Interviewer: The target is a chaperone protein from Yersinia: MDESSQLLLQYFATYPHEEGDYININGEYIVYIDTNDDKAELICPFTPVPQQYDSLLQLLSYNYGSKVIFSAADGLVLATTYIDMNDEAEQITEQFQRYLAYIVQTKEQVAYL

The starting antibody Fv, numbered sequentially along each chain (H: heavy, L: light; target residues unprefixed), is: VH: EVQLVQSGAEVKKPGASVKVSCKASGYTFTFSYMHWVRQAPGQGLEWMGRIDASNGDTNYAQKFQGRVTMTRDTSISTAYMELSRLRSDDTAVYYCARNTIDYWGQGTLVTVSS VL: QSVLTQPPSVSEAPRQRVTISCSGSSSKRRLYAEHWYQQLPGKAPKLLIYYAIKRPAGVSDRFSGSKSGTSASLAISGLQSEDEADYYCAALNLRTSSAVFGGGTKLTVL

Computed backbone of the complex, before any changes:
Amino acid sequence: MDESSQLLLQYFATYPHEEGDYININGEYIVYIDTNDDKAELICPFTPVPQQYDSLLQLLSYNYGSKVIFSAADGLVLATTYIDMNDEAEQITEQFQRYLAYIVQTKEQVAYL
Amino acid sequence: EVQLVQSGAEVKKPGASVKVSCKASGYTFTFSYMHWVRQAPGQGLEWMGRIDASNGDTNYAQKFQGRVTMTRDTSISTAYMELSRLRSDDTAVYYCARNTIDYWGQGTLVTVSS
Amino acid sequence: QSVLTQPPSVSEAPRQRVTISCSGSSSKRRLYAEHWYQQLPGKAPKLLIYYAIKRPAGVSDRFSGSKSGTSASLAISGLQSEDEADYYCAALNLRTSSAVFGGGTKLTVL
């Protein structure tokens, strides 16, 4: 079972969460989660904002056509997505899975920026 | 280099108002928030509120709602905090801090005489 | 006066490790990120850790943050006399940019 699938299973094993809604990815990243009846917002403070022009363009290029948007706040890149909670349950679960897999995968790529 | 330079110490009487300024340099002022945090002598840090430097939107701690006004002047990259109807327990050092509270001003001592 | 609970004081010998807890930061509010600040006597606070686990440039790797359950922790390893200070956790809302500070912890290096 890959890393993102294990994290998702652990998260949903205790759902709904009465205290703090987040996923801790190996102590390296915290995915903050806010869910209501209509939307789930997932925010991961990711890496320091790159200073090199080419690195910034690379980061922006990830946004084109992506459901995960990189933005900058407080010197950090934030990876954000929204999930429509009115979708079919299978679609909701798949979107969570894709986000976590994307975060896990992208941490490797960004380490070289 | 990021710098936040605050106005000098003030002595006020109960019932007066004080307006503290915070001049920013070394970054794009309008791309960030400015927070105000105070610290009474021998006490902890107390968040008062923040202003979005780009549009002037504010969010105040409930304790200060109705007594605090935060403004900014983007032409001189300066944020302001005004506290009205001062009481002796408003004696504190008042700090500005930008963004998610990552860089702090030097602090401004406001003394409200009893 | 704060919803964030810290021990009022901690102490430890030089070169040892100490941890400071911050309870209540994750349990009550969504999208609250924990930050840690050091305040040396007579100085303005300085950011040590942001988003629970990130260390800004220029901060020694002797400082680390962690987050588990409903609390966050600051760890300081290799304690030095210049680490004597007050330490504050804060919870900052990622959506509204509102914040709350813990009551602070006085660290004494024995």

Designer: All structures and outcomes here are computed rather than measured.

Interviewer: L:S27 in CDR-L1 grazes E18 and E19, while L:L94 in CDR-L3 rests against Y32 and I43. If I introduce L:S27→K + L:L94→Y, does predicted binding go down?

Designer: Yes, it drops sharply, and no reliable pose emerges. Tyrosine may be too bulky for leucine's place on the target's strands, though either mutation could be responsible.

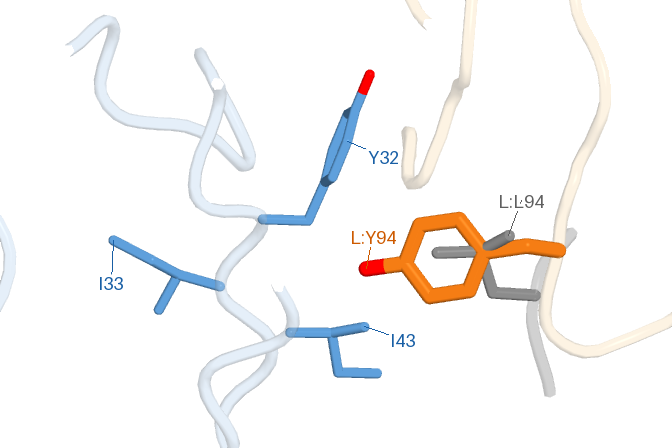
L:L94→Y beside Y32, I33 and I43, with the old side chain gray, the new one orange and target residues blue. Here and below, any dashes link polar atoms that lie close in one sampled model; the discussion ignores those that don't recur across predictions.

Interviewer: L:A33 in CDR-L1 also touches Y32. I'm tempted to drop L:A33→T + L:L94→Y from the panel. Would I miss a better binder?

Designer: No, drop it; predicted binding declines steeply, leaving the pose uncertain. Both residues grow beside Y32, so crowding is plausible.

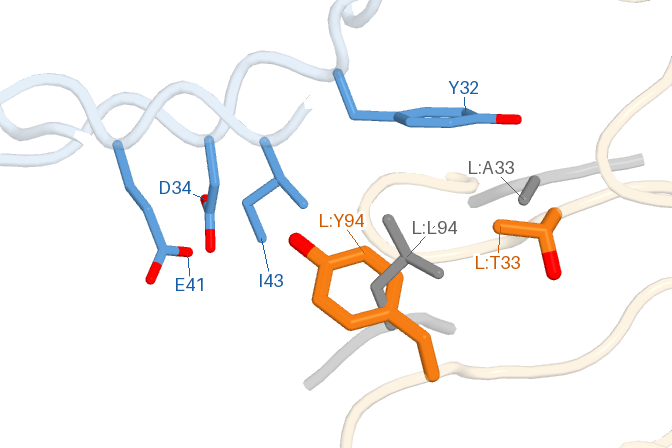
L:A33→T + L:L94→Y near Y32, D34, E41 and I43.

Interviewer: Framework L:Y50 contacts L76, and L:Y51 in CDR-L2 contacts P45 and L76. Does L:Y50→R + L:Y51→R strengthen the hold?

Designer: No, modelled binding gets far weaker, with no dependable pose. Two positive charges probably make poor substitutes for rings on this hydrophobic patch.

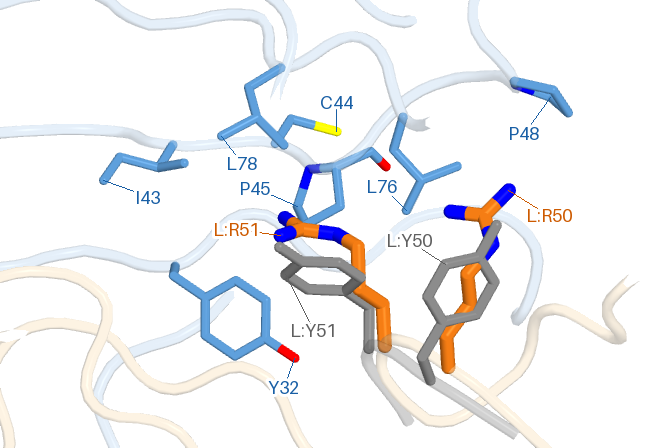
L:Y50→R + L:Y51→R overlaid on the earlier pose, near P45, P48, L76 and L78.

Interviewer: L:S26 in CDR-L1 brushes E19, and L:R95 in CDR-L3 forms salt bridges with D34 and E41. Should I prioritize L:S26→T + L:R95→L?

Designer: No, expected binding falls a long way, and the placement is unresolved. Leucine cannot pair with those acids, which may be the main cost.

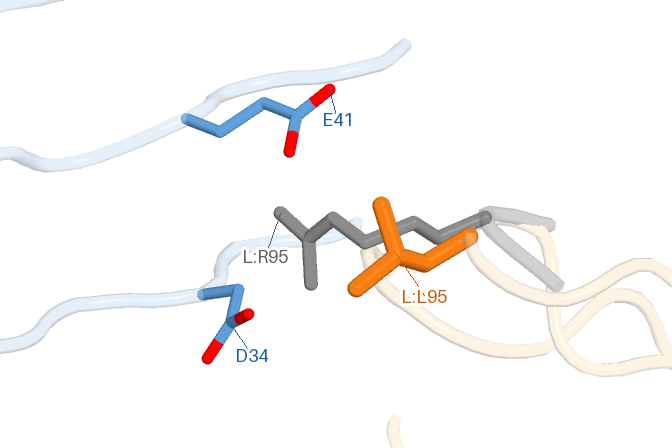
L:R95→L overlaid on the earlier pose, beside D34 and E41.

Interviewer: L:Y32 in CDR-L1 just reaches the target's Y32, which L:L94 touches along with I43. With L:Y32→S + L:L94→Q, does binding go down?

Designer: Yes, heavily in the prediction, and no pose is convincing. Losing a ring and making the leucine site polar could both erode hydrophobic contact.

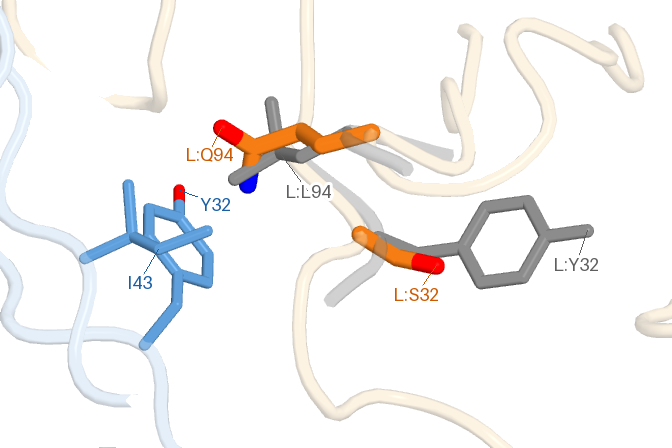
L:Y32→S + L:L94→Q overlaid on the earlier pose, near Y32 and I43.

Interviewer: L:R30 in CDR-L1 makes salt bridges to D21 and D34. Would skipping L:R30→Y mean missing a better binder?

Designer: No, it is predicted to bind about the same. Tyrosine only skims D34, so these salt bridges seem dispensable, perhaps because water competes for them. The baseline keeps arginine.

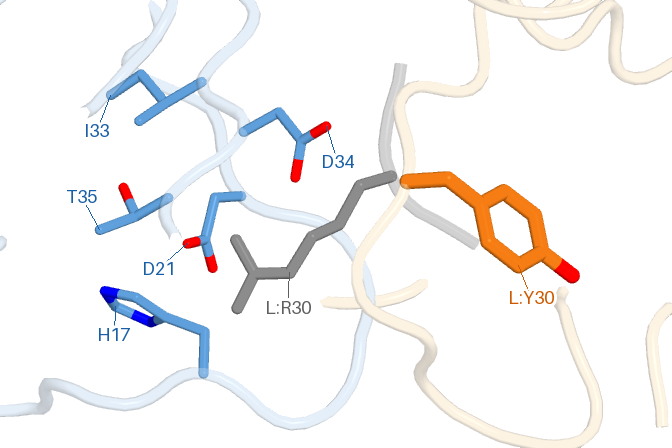
L:R30→Y near D21, I33 and D34.

Interviewer: L:E34 in CDR-L1 has a faint contact with Y32, next to L:L94's contacts with Y32 and I43. Does L:E34→D + L:L94→Y tighten the grip?

Designer: No, computed binding is much weaker, without a trustworthy pose. Every pair containing L:L94→Y has fared this way, which casts suspicion on the tyrosine without isolating it.

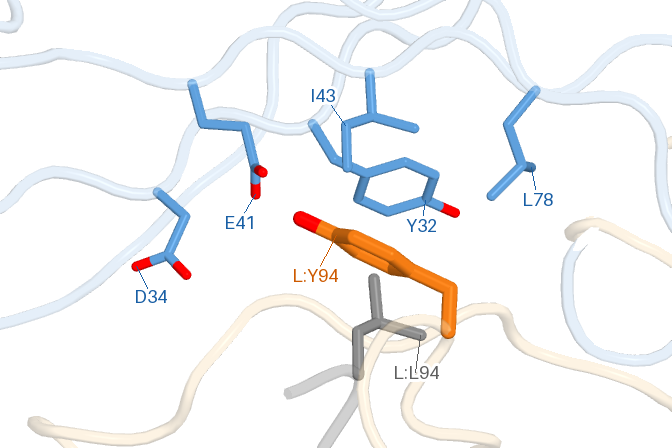
L:L94→Y among Y32, E41, I43 and L78.

Interviewer: H:N99 in CDR-H3 lies against D74, and L:A33 against Y32. Should H:N99→Y + L:A33→W be a priority?

Designer: No, predicted binding falls drastically, and the arrangement is unclear. These large rings may not fit where small residues already reach the target.

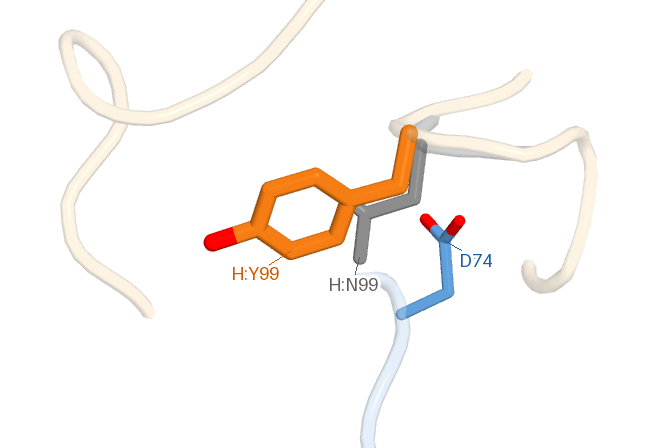
H:N99→Y overlaid on the earlier pose, beside D74.

Interviewer: Back to L:S26, near E19, and L:R95, paired with D34 and E41. Does L:S26→I + L:R95→Q lower binding?

Designer: Yes, by a lot in the model, which finds no secure pose. Glutamine can hydrogen-bond but is uncharged, so polarity alone may not satisfy those acids. L:S26→I could also contribute.

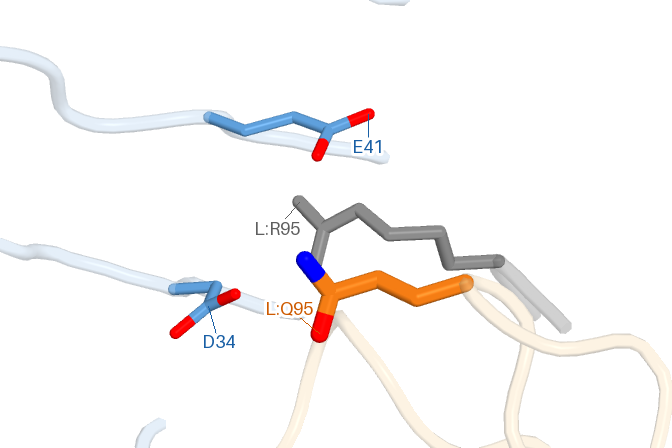
L:R95→Q overlaid on the earlier pose, beside D34 and E41.

Interviewer: L:L31 in CDR-L1 nestles against Y32 and D34. Do I miss a better binder by leaving out L:L31→I?

Designer: No, expected binding declines, and the pose becomes doubtful. Isoleucine is equally large but branches nearer the backbone, so shape seems to matter here.

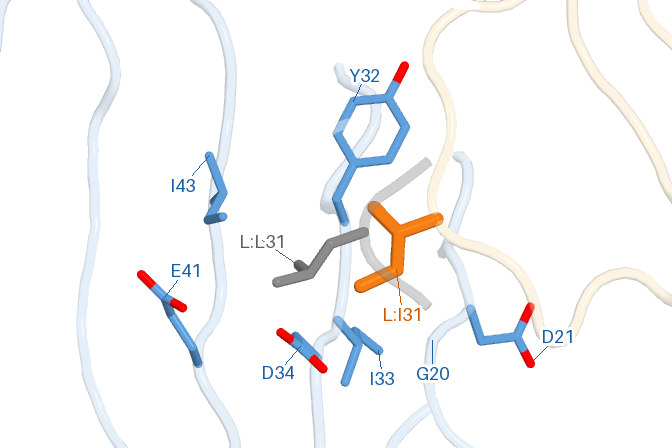
L:L31→I near D21, Y32, D34 and I43.

Interviewer: With L:Y50 on L76 and L:R95 bridging D34 and E41, does L:Y50→S + L:R95→M strengthen binding?

Designer: No, predicted binding weakens greatly, with no settled pose. Serine offers little surface for L76, and methionine has length but no charge. Either loss might explain it.

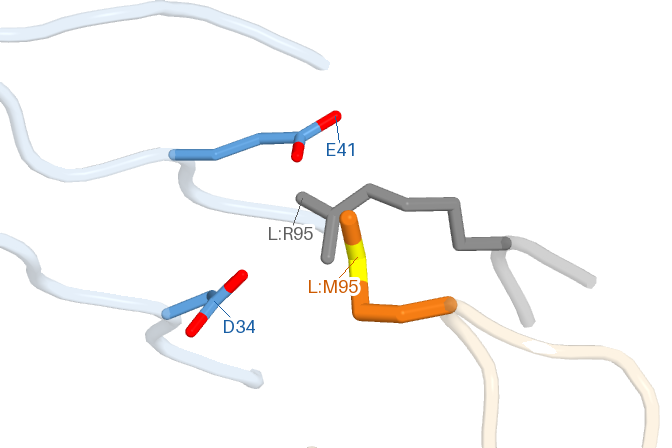
L:R95→M beside D34 and E41.

Interviewer: H:N99 and H:T100 in CDR-H3 both touch D74, on a target loop. Should I prioritize H:N99→D + H:T100→Y?

Designer: Yes, predicted binding rises, and this becomes the baseline. Both residues now reach G75 too, H:Y100 extends to L76, and L:S97 gains a hydrogen bond to D74. Broader coverage of the loop probably helps, though this round cannot divide the credit.

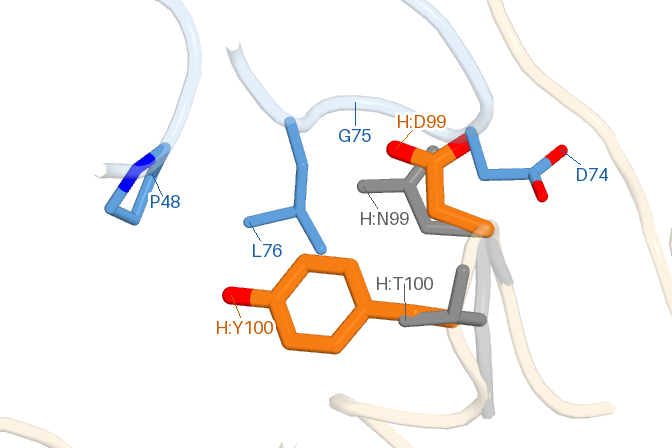
H:N99→D + H:T100→Y near P48, D74, G75 and L76, with the old binder overlaid on the new pose.

Interviewer: In this baseline, L:K54 in CDR-L2 leans on P45. If I introduce L:K54→E, does binding go down?

Designer: No, it goes up in the prediction, so the mutation carries forward. Glutamate forms a salt bridge with K107 on a helix, likely turning repulsion into attraction. Elsewhere, H:Y33 meets D74, L:Y50 reaches P48, and L:L31 gains a backbone hydrogen bond to D21. L:L31 loses its Y32 contact, and L:R30 its bridge to D21.

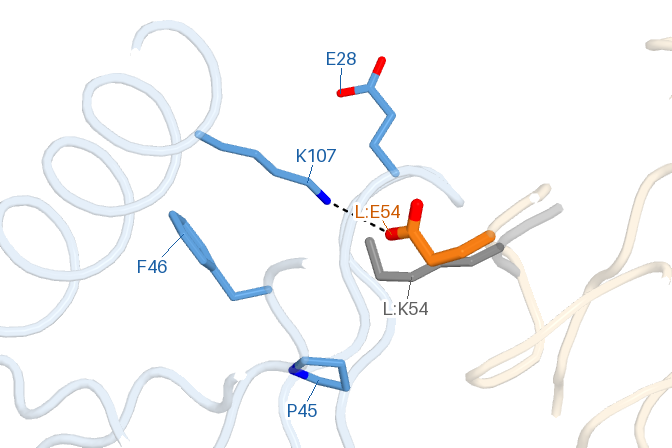
L:K54→E near E28, P45, F46 and K107.

Interviewer: L:S27 now sits against E19. I'm tempted to drop L:S27→G. Would I miss a better binder?

Designer: No, modelled binding is about the same. Glycine makes no lasting contact, suggesting that serine's contributes little. The baseline stays.

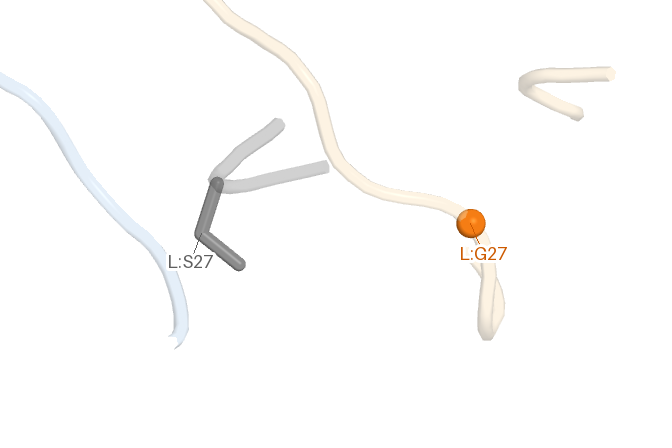
L:S27→G with the old binder overlaid on the new pose and no target residue close enough to draw.

Interviewer: H:D99 touches D74 and G75, and L:Y50 touches P48 and L76. Does H:D99→N + L:Y50→F strengthen the hold?

Designer: No, predicted binding stays roughly where it was, and the baseline stands. Both keep their contacts, so neither the charge nor the hydroxyl looks essential. That hints that H:Y100 drove the earlier CDR-H3 gain.

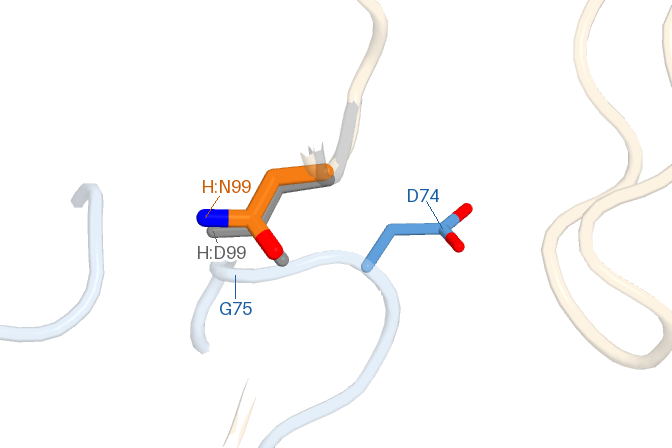
H:D99→N beside D74 and G75.

Interviewer: H:Y27 in CDR-H1 has no stable contact. H:Y100 covers G75 and L76 and hydrogen-bonds to D74, backbone to backbone. Should I prioritize H:Y27→N + H:Y100→I?

Designer: No, expected binding falls. H:I100 keeps that bond and touches D74 but loses G75 and L76, while L:K67 loses contact with I30. H:N27 only brushes Q51. The ring's reach is probably missed, though H:Y27→N may share the blame.

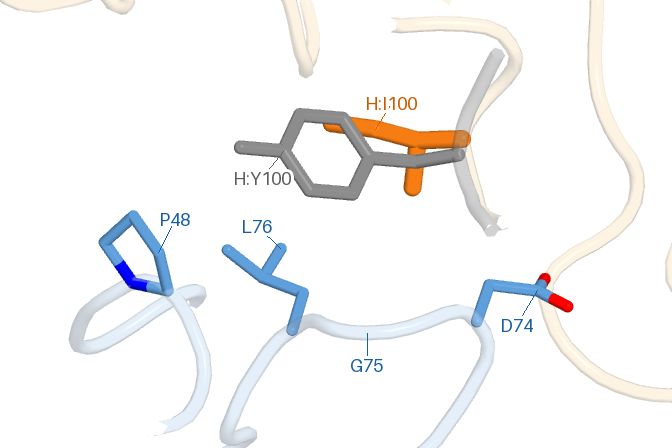
H:Y100→I near P48, D74, G75 and L76.

Interviewer: H:Y33 in CDR-H1 rests on D74, while H:I101 in CDR-H3 has no persistent target contact. With H:Y33→S + H:I101→M, does binding go down?

Designer: No, predicted binding goes up, and both join the baseline. H:S33 hydrogen-bonds to D74, and H:R50 in CDR-H2 gains a salt bridge to it. Removing the ring may let these polar partners approach. H:M101 still makes no regular contact, but an indirect effect is possible.

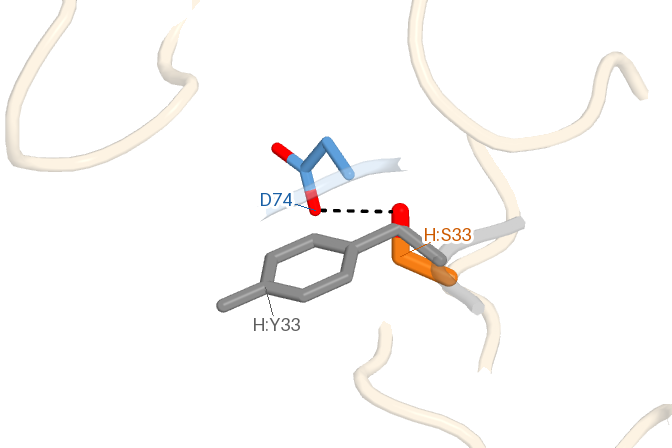
H:Y33→S beside D74.

Interviewer: L:Y32 only grazes the target's Y32. Would dropping L:Y32→F mean missing a better binder?

Designer: No, computed binding is about the same. L:F32 makes a backbone hydrogen bond to Y32 without an evident benefit, and the hydroxyl seems unimportant. The baseline keeps tyrosine.

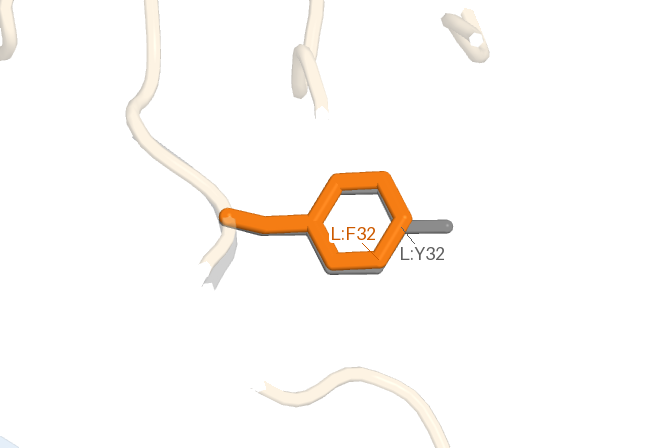
L:Y32→F, with no target residue close enough to draw.

Interviewer: Which design comes out best overall?

Designer: The one carrying H:Y33→S + H:N99→D + H:T100→Y + H:I101→M + L:K54→E. It is predicted to bind far better than the start, with a confidently modelled interface: VH: EVQLVQSGAEVKKPGASVKVSCKASGYTFTFSSMHWVRQAPGQGLEWMGRIDASNGDTNYAQKFQGRVTMTRDTSISTAYMELSRLRSDDTAVYYCARDYMDYWGQGTLVTVSS VL: QSVLTQPPSVSEAPRQRVTISCSGSSSKRRLYAEHWYQQLPGKAPKLLIYYAIERPAGVSDRFSGSKSGTSASLAISGLQSEDEADYYCAALNLRTSSAVFGGGTKLTVL

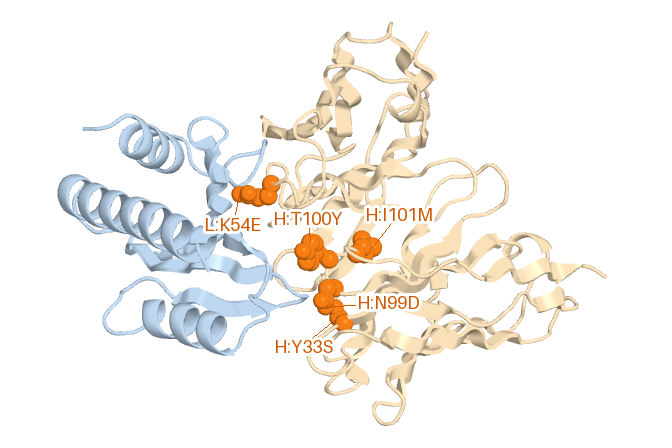
The final complex, with the target pale blue, the binder pale orange and side chains that differ from the start as orange spheres.

Interviewer: What does this target want from a binder?

Designer: The predictions favor complementary charges: L:R95 facing D34 and E41, and L:E54 facing K107. Around D74, they favor polar partners in H:S33, H:R50 and L:S97, with H:Y100 spanning G75 and L76.

They also favor rings at L:Y50 and L:Y51 over the patch of P45, P48, L76 and L78, and leucines at L:L31 and L:L94 near I43 and Y32. L:I53 against E28, Y29 and I30, and framework backbone bonds to Y22 and N24, complete the surface, though no round alters them. L:S27, L:R30, L:Y32 and H:D99 tolerate some change.

Avoid isoleucine at L:L31 and a return to lysine at L:E54. With less certainty, because the mutations come in pairs, avoid neutralizing L:R95, replacing L:L94, enlarging L:A33, or giving up the rings at L:Y50, L:Y51 and H:Y100.